Designing an antibody Fv against a WGR domain-containing protein

The target is a WGR domain-containing protein from Pseudomonadota, and this sequence may be just one domain of it: MSHLSQPTSADTPSQPTRFGCLALAYAGKYLPLQVLHSAAGHYIGTRDAEGPVSRESSEYFRSEAAAQQALERGGWSQLPIP

The site is mostly loop, bordered by strands and a stretch of helix. The antibody Fv facing it starts as: VH: QVQLQESGAGLVKPSETLSLTCGVAGGSIRNRFWSWIRQPPGKGLEWIGEIITERSTHYNPSLKSRVTISVDTSKSQFSLKLSSVTAADTAVYYCARVRNSGSDFTALAYWGQGTLVTVSS VL: DIQMTQSPSILSASVGDRVTITCRASQSIENHLAWYQQKPGKAPTLVIYDATNLQSGVPSRFSGTESGTEFTLTISSLQPDDFATYYCQQDYDTFMTFGQGTKLEIK

Here is the predicted structure of the unmutated complex.
Amino acid sequence: MSHLSQPTSADTPSQPTRFGCLALAYAGKYLPLQVLHSAAGHYIGTRDAEGPVSRESSEYFRSEAAAQQALERGGWSQLPIP
Amino acid sequence: QVQLQESGAGLVKPSETLSLTCGVAGGSIRNRFWSWIRQPPGKGLEWIGEIITERSTHYNPSLKSRVTISVDTSKSQFSLKLSSVTAADTAVYYCARVRNSGSDFTALAYWGQGTLVTVSS
Amino acid sequence: DIQMTQSPSILSASVGDRVTITCRASQSIENHLAWYQQKPGKAPTLVIYDATNLQSGVPSRFSGTESGTEFTLTISSLQPDDFATYYCQQDYDTFMTFGQGTKLEIK
Repeated sequence: MSHLSQPTSADTPSQPTRFGCLALAYAGKYLPLQVLHSAAGHYIGTRDAEGPVSRESSEYFRSEAAAQQALERGGWSQLPIP
Repeated sequence: QVQLQESGAGLVKPSETLSLTCGVAGGSIRNRFWSWIRQPPGKGLEWIGEIITERSTHYNPSLKSRVTISVDTSKSQFSLKLSSVTAADTAVYYCARVRNSGSDFTALAYWGQGTLVTVSS
Repeated sequence: DIQMTQSPSILSASVGDRVTITCRASQSIENHLAWYQQKPGKAPTLVIYDATNLQSGVPSRFSGTESGTEFTLTISSLQPDDFATYYCQQDYDTFMTFGQGTKLEIK
């Protein structure tokens, strides 16, 4: 019953879904936080159907797993401006 | 191939700051995770922390209050400062880089030869 | 904190023996485990990454396995060059944690 009403496991954090502060402030979009990657490493950010929208974490992480653990456990810092 | 070499003072007085530099040759310093690891004589390995060139750092929680890792891209060097040292900080210090595979940077594939730093009066 | 526990602490063996060193993680780390070899006075060298993958230049007698939170390093036929200390290491989360090491000695 419970898990069928939630997003897929890849998009479901252990805490309530959070949205990107910078995506809202600078793109006007309510988008859920997720792990994304770039040449500099993995980061916590937002995306839409067109692609990446915002970088939200100050940190870059070595792997998708490291970033996902940080997202789920709150082990990351909010980037103050884009 | 990437080559790493540690340098710095081998003797540091208690309460002072340990300062080491790692020179990086044979590869770009940008878009890589650069690590410091230490090993007290006769003991195991302890990860100190890492930096990516863009100023993102992660530190071992047990050392975080005393550690600063920085990078100088113009010199292809990254550095370790460990403040308020005691005899417990005597160790061989290694600089290292993770390997990259696809989008991930995992496992320490490139190591410097290590340098002994002794904390003694 | 993810803790890595190695066993045994010391392993005595003869050239030609098959040896296995075990590393257990305190929680699931998926395949985010590496094995390193270290000889006295030298830096560690990477042997296995991602639990089972052999690093370039490492002899094929080395192999790694993963079962749940238990990981093994096996040397199928021990050579004189293989006497060293071996460390496992996790990099599943932001931090890296090493096991305490296993010294592989000549019997």

Numbering is sequential along each chain, not by an antibody scheme. Binder residues carry VH or VL, and all others belong to the target. Structures and outcomes alike are computed predictions, not measurements.

At the start, the VH loops cover target H37 to H42 and E59 to E64, while VL CDR3 reaches R62 and the helix around A65. Each mutant is made from the running best and compared with it, and its mutations carry forward only if it wins.

Does VH E50->Y/VH S103->T help or harm binding? It harms predicted binding greatly. VH E50, in CDR2, forms a salt bridge with target R62, and VH S103, in CDR3, lies against H37. The mutant cannot be placed reliably. Tyrosine cannot balance arginine's charge, a plausible cause, though the threonine may contribute.

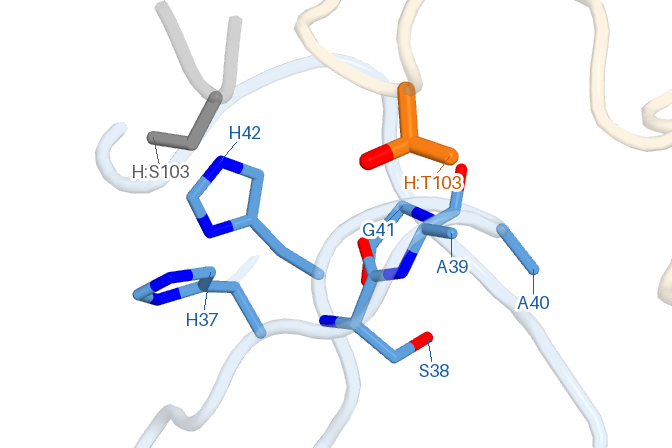
VH S103->T overlaid on the earlier pose near target H37 and H42, with the old side chain gray, the new one orange and target residues blue. The close-ups each come from a single predicted structure, whose polar contacts are dashed; a bond that most other predictions lack is treated as absent in the text.

Would VH S56->R/VH D104->N lose grip on the target? Yes, its predicted grip loosens sharply. VH S56, in CDR2, hydrogen-bonds to the backbone of Y60, and VH D104, in CDR3, to H42 and the backbone of E64. No dependable pose emerges. Arginine may crowd the serine's space, or asparagine may substitute poorly for a charged acceptor.

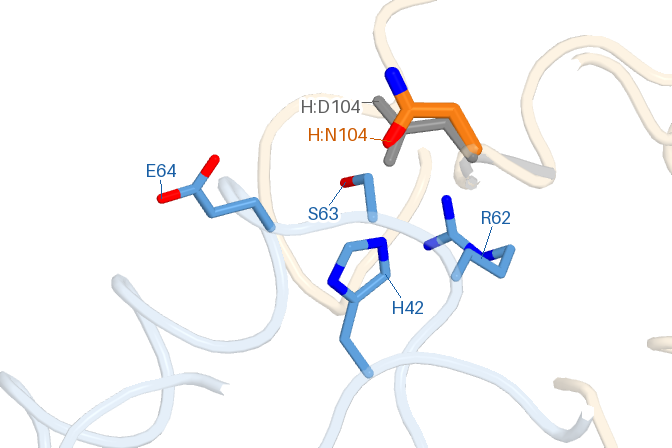
VH D104->N with target H42, S63 and E64.

Is VH E50->F/VL M96->Q better, worse or a tie? Far worse in the prediction, with its placement uncertain. Both original residues touch target R62. Phenylalanine removes the countercharge, and glutamine makes a nonpolar neighbor polar. As with tyrosine at VH 50, the missing salt bridge is a suspect, but it is not tested alone.

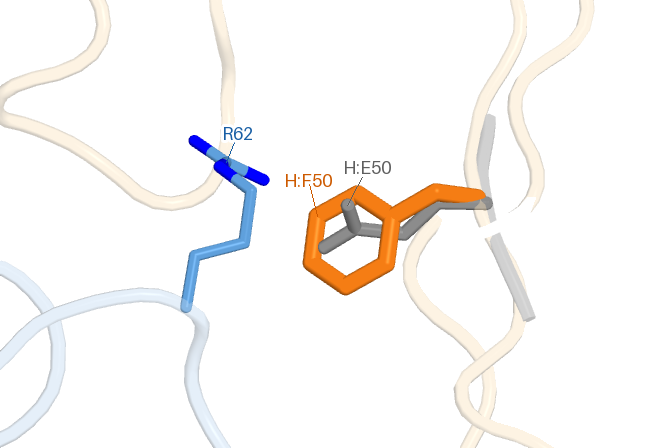
VH E50->F overlaid on the earlier pose beside target R62.

Would VH F105->E/VL D93->N be worth keeping? Not especially, as predicted binding barely changes. VH F105, in CDR3, rests on R62 and shares a backbone hydrogen bond with it, whereas glutamate finds no lasting partner. VL N93 keeps its own bond to R62, which runs through the binder's backbone and so probably asks little of the side chain.

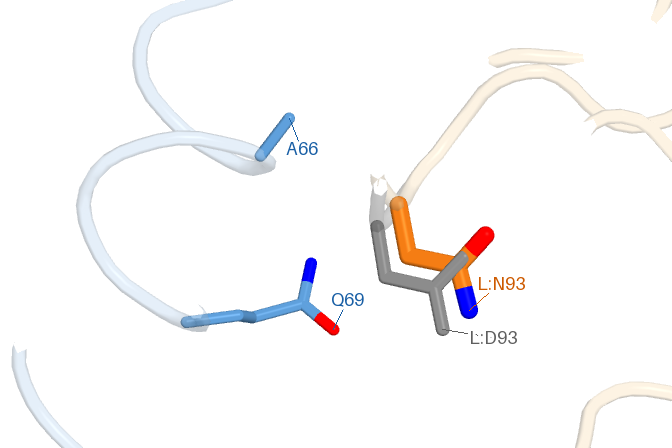
VL D93->N with target A66 and Q69.

Does VH S56->R/VL T94->R bind less or more avidly than the running best? Much less avidly, by prediction. VH S56 fits against E59 and Y60, and the backbone of VL T94 bonds to R62. The new contacts cannot be trusted, but long, positive side chains could crowd these spots or repel R62.

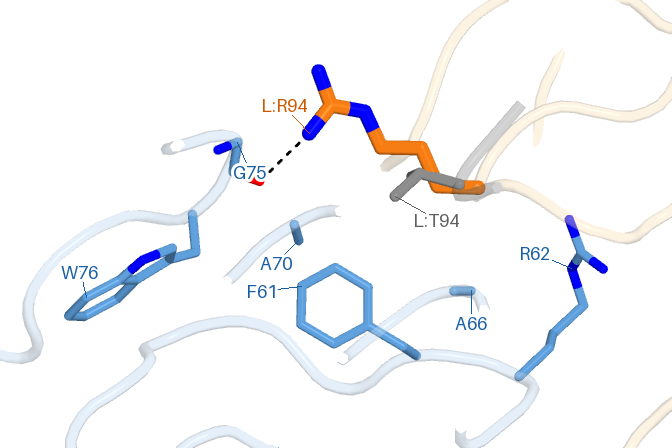
VL T94->R with target F61, R62 and A66.

Is VH F105->Y/VL Y92->T neutral for binding? No, it is predicted to be severely detrimental, and the complex is left ill defined. VL Y92, in CDR3, lies across A65 and Q69 on the helix, a surface threonine may be too short to cover. The hydroxyl added at VH 105, near R62, could also be responsible.

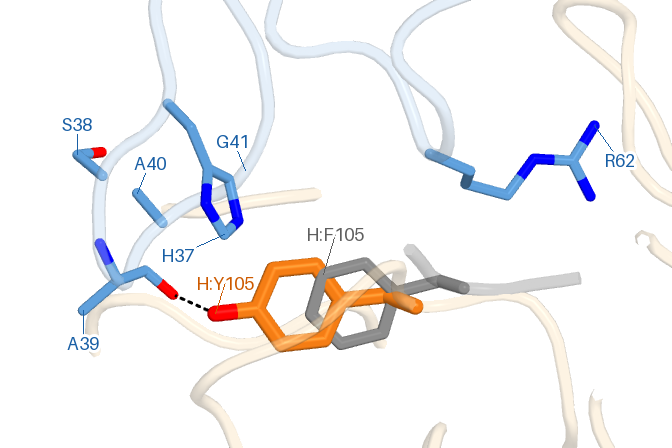
VH F105->Y with target A40, G41 and R62.

Does VH S56->T/VH F105->L help or harm? It harms predicted binding. Threonine keeps the serine's contacts and adds a hydrogen bond to the backbone of target S58. Leucine keeps the backbone bond to R62 but loses the ring's packing. Since glutamate loses that packing too in a mutant that ties, these contacts do not explain the decline.

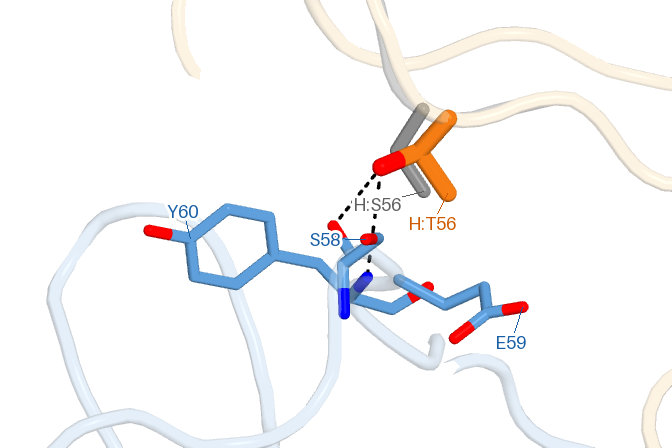
VH S56->T with target S58, E59 and Y60.

Would VH S56->T/VH F105->E lose grip? No, its modelled grip stays about the same. VH T56 still bonds to the backbone of Y60, VH E105 lets go of R62, and VH I52 and VH T53 gain contacts with R62 and A40 respectively. Only VH 105 differs from the previous mutant, so glutamate fares better than leucine here, perhaps through this rearrangement.

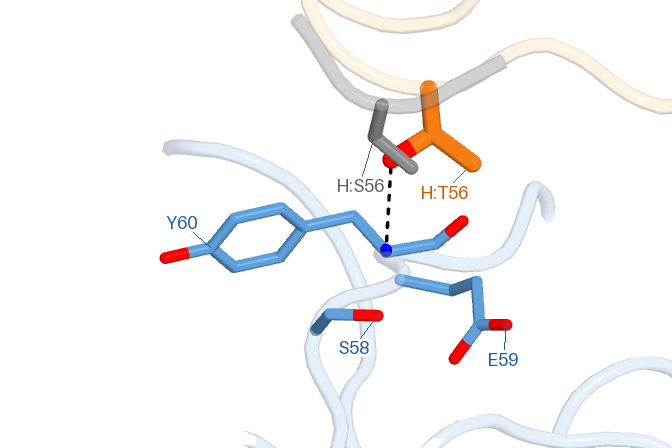
VH S56->T beside the target stretch from S58 to Y60.

Is VH F33->R/VL Y92->V better, worse or a tie? Much worse, as computed, with no credible pose. VH F33, in CDR1, nestles against Y60, F61 and R62, so arginine would bring like charges together. Valine, like threonine before it, may be too small to replace the VL Y92 ring on the helix.

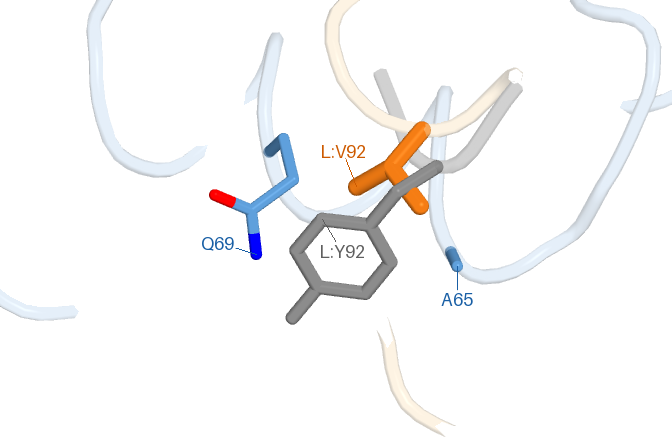
VL Y92->V overlaid on the earlier pose near target A65 and Q69.

Would VH H58->W/VH D104->S be worth keeping? No, predicted binding declines. In CDR2, tryptophan retains the histidine's contact with F61, reaches E59 and bonds to the backbone of Y60. Serine, however, gives up the aspartate's hydrogen bonds to H42 and E64 and only grazes R62. That loss may outweigh the added contacts.

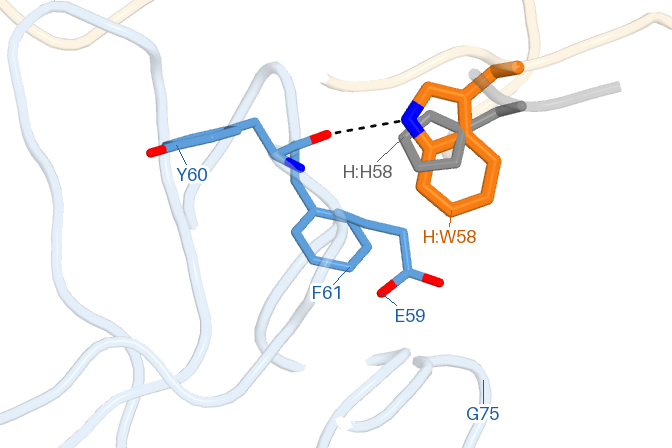
VH H58->W with target E59, Y60 and F61.

Does VH F33->H/VH D104->T bind less or more avidly than the running best? Less avidly, by prediction. Histidine stays on R62 but leaves Y60 and F61, and threonine merely brushes the target where aspartate makes hydrogen bonds. Reduced aromatic packing and the missing carboxylate are both reasonable explanations.

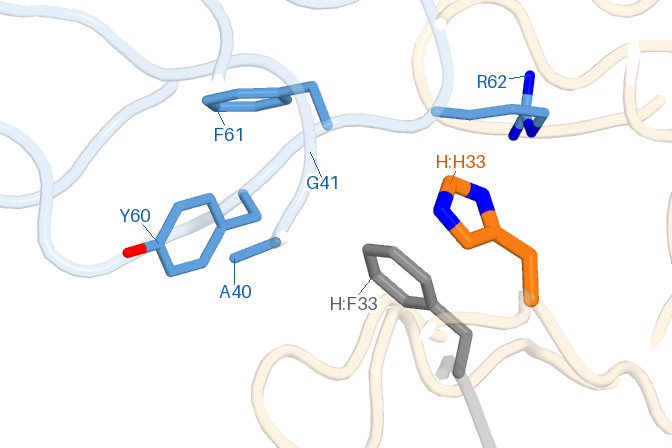
VH F33->H with target Y60, F61 and R62.

Is VL T94->V/VL M96->I a neutral change? Yes, its predicted effect is about neutral. Valine, shaped like threonine, keeps the backbone bond to R62 and adds contact with F61 and A66, while isoleucine takes the methionine's place against R62. Elsewhere VH D104 loses its bond to E64, which may offset any gain.

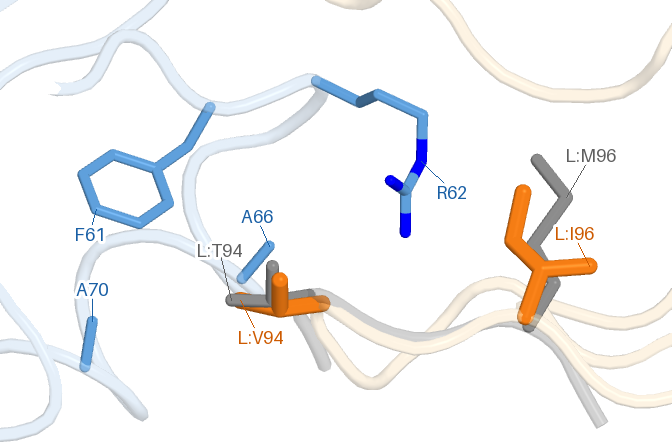
VL T94->V/VL M96->I with target F61, R62 and A66.

Does VH S103->Y/VL H32->F help or harm? It helps predicted binding, and this mutant replaces the starting design as the running best. Tyrosine preserves the backbone bond to H42 and extends the packing from H37 to S38. In VL CDR1, phenylalanine settles onto S63 and A65, which histidine scarcely reaches. Fuller coverage by aromatic rings probably helps, even as VH D104 loses contacts, but neither mutation can be credited alone.

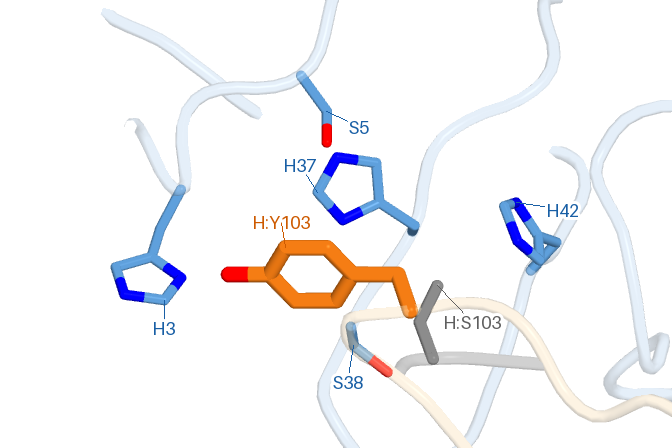
VH S103->Y with target H37, S38 and H42.

Would VH N31->G/VH H58->N lose grip? Yes, its grip is expected to loosen greatly. VH N31, in CDR1, touches A39 and A40, whereas glycine holds on to nothing. At VH 58, asparagine trades packing against E59 and F61 for a bond to the backbone of Y60. Both smaller residues seem to leave useful surface uncovered.

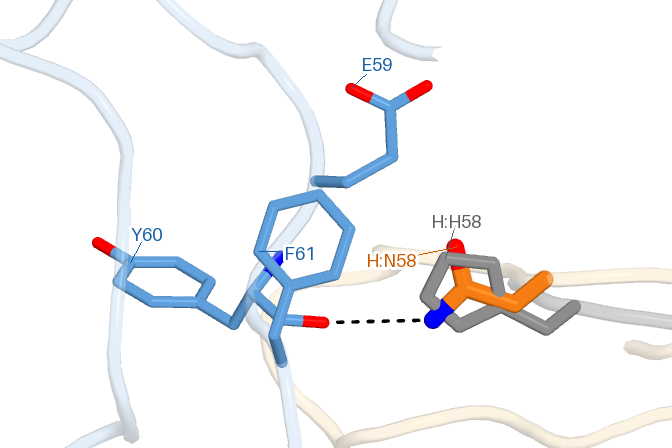
VH H58->N with target E59, Y60 and F61.

Is VH H58->K/VL F95->E better, worse or a tie? Far worse, in the prediction. Lysine keeps F61 and bonds to the backbone of Y60 but loses E59. VL 95, in CDR3, hardly meets R62 before or after. Such modest changes do not explain so large a drop, though the lost phenylalanine might support the binder's own loops.

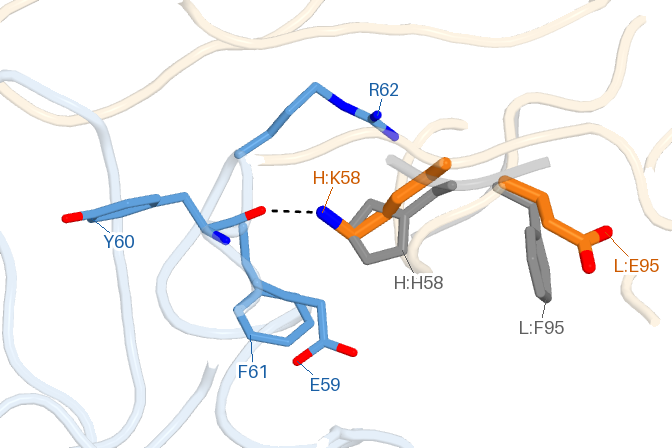
VH H58->K/VL F95->E with target E59, F61 and R62.

Would VH Y103->D/VL F32->H be worth keeping? No, predicted binding falls. Aspartate stays against H37 and adds a backbone bond to it, but no longer reaches S38. The restored histidine again only skims S63 and A65. This supports the value of the tyrosine and phenylalanine pair without separating their effects.

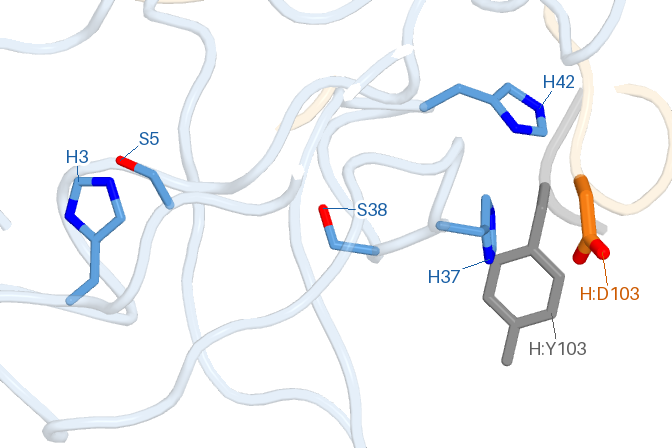
VH Y103->D with target H37, S38 and H42.

Does VH R32->H/VL T94->V bind less or more avidly than the running best? More avidly, by prediction, so both mutations carry forward. VH 32, in CDR1, has no stable target contact either way, and valine repeats the threonine's contacts with F61 and R62. The visible change is at VH Y103, which leaves S38, packs against H42 and gains hydrogen bonds to H37 and E64. The benefit may be indirect, or nonpolar valine may suit F61 better, though the earlier mutant containing it only ties.

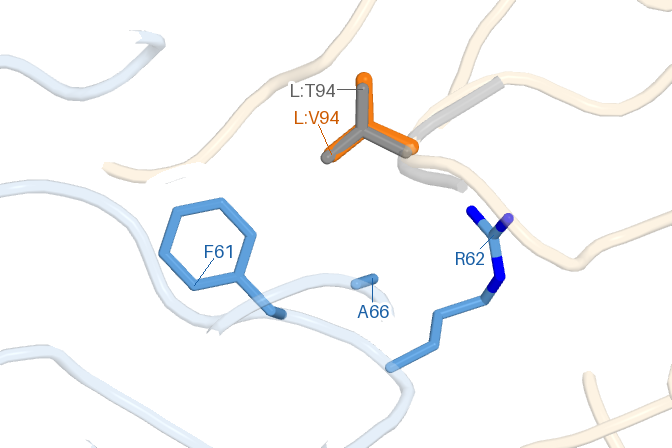
VL T94->V with target F61, R62 and A66.

Is VL D93->S/VL V94->W neutral for binding? No, it is predicted to be highly detrimental, and no reliable pose remains. Both positions offer backbone hydrogen bonds to R62. Tryptophan, like arginine earlier, may be too bulky for the space beside F61 that accepts threonine and valine, although the serine cannot be cleared of blame.

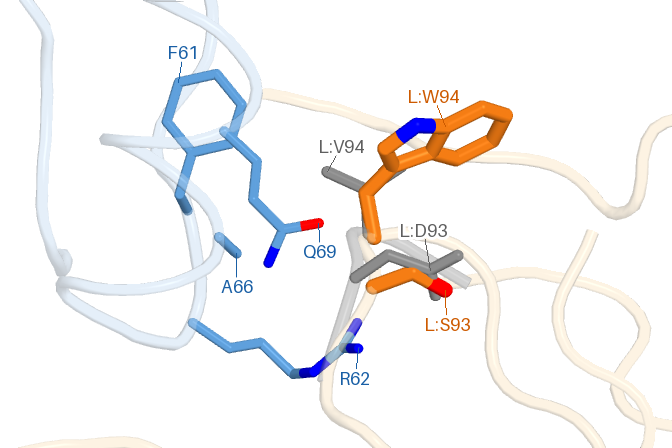
VL D93->S/VL V94->W overlaid on the earlier pose near target F61, R62, A66 and Q69.

The best design overall carries VH R32->H/VH S103->Y/VL H32->F/VL T94->V. It has a confidently modelled interface and is predicted to bind far better than the start. Its sequence is: VH: QVQLQESGAGLVKPSETLSLTCGVAGGSIRNHFWSWIRQPPGKGLEWIGEIITERSTHYNPSLKSRVTISVDTSKSQFSLKLSSVTAADTAVYYCARVRNSGYDFTALAYWGQGTLVTVSS VL: DIQMTQSPSILSASVGDRVTITCRASQSIENFLAWYQQKPGKAPTLVIYDATNLQSGVPSRFSGTESGTEFTLTISSLQPDDFATYYCQQDYDVFMTFGQGTKLEIK

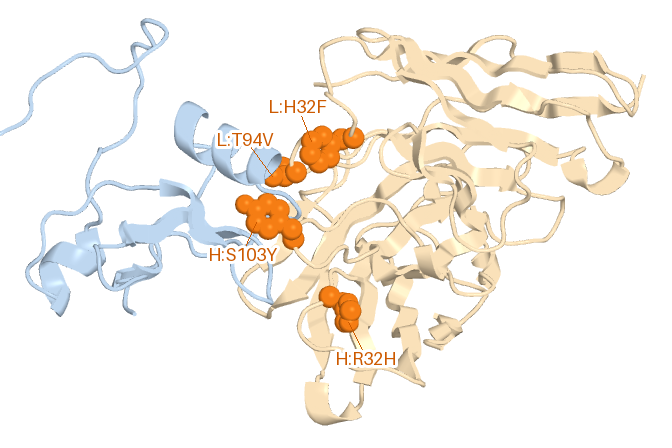
The whole final complex, with the target pale blue, the binder pale orange and side chains that differ from the start as orange spheres.

The predictions favor a binder built around target R62, with a glutamate at VH 50 to pair with its charge, nonpolar packing from VH F33 and VL M96, and hydrogen bonds from the backbone of VL 93 to 95. Nearby, they favor histidine at VH 58 against E59 and F61, aspartate at VH 104 for H42 and the E64 backbone, and small side chains at VH 56 and VL 94. Aromatic rings cover the flanks, with VH Y103 by H37 and H42, and VL F32 and VL Y92 along the helix. VH 105 and VL 93 allow some substitutions.

Because mutations come in pairs, the warnings are inferences. The predictions argue against removing the acids at VH 50 and VH 104, placing positive charge near R62, putting bulky residues at VH 56 or VL 94, and replacing the rings at VH 33, VH 58, VL 92 or VL 95 with small or charged side chains.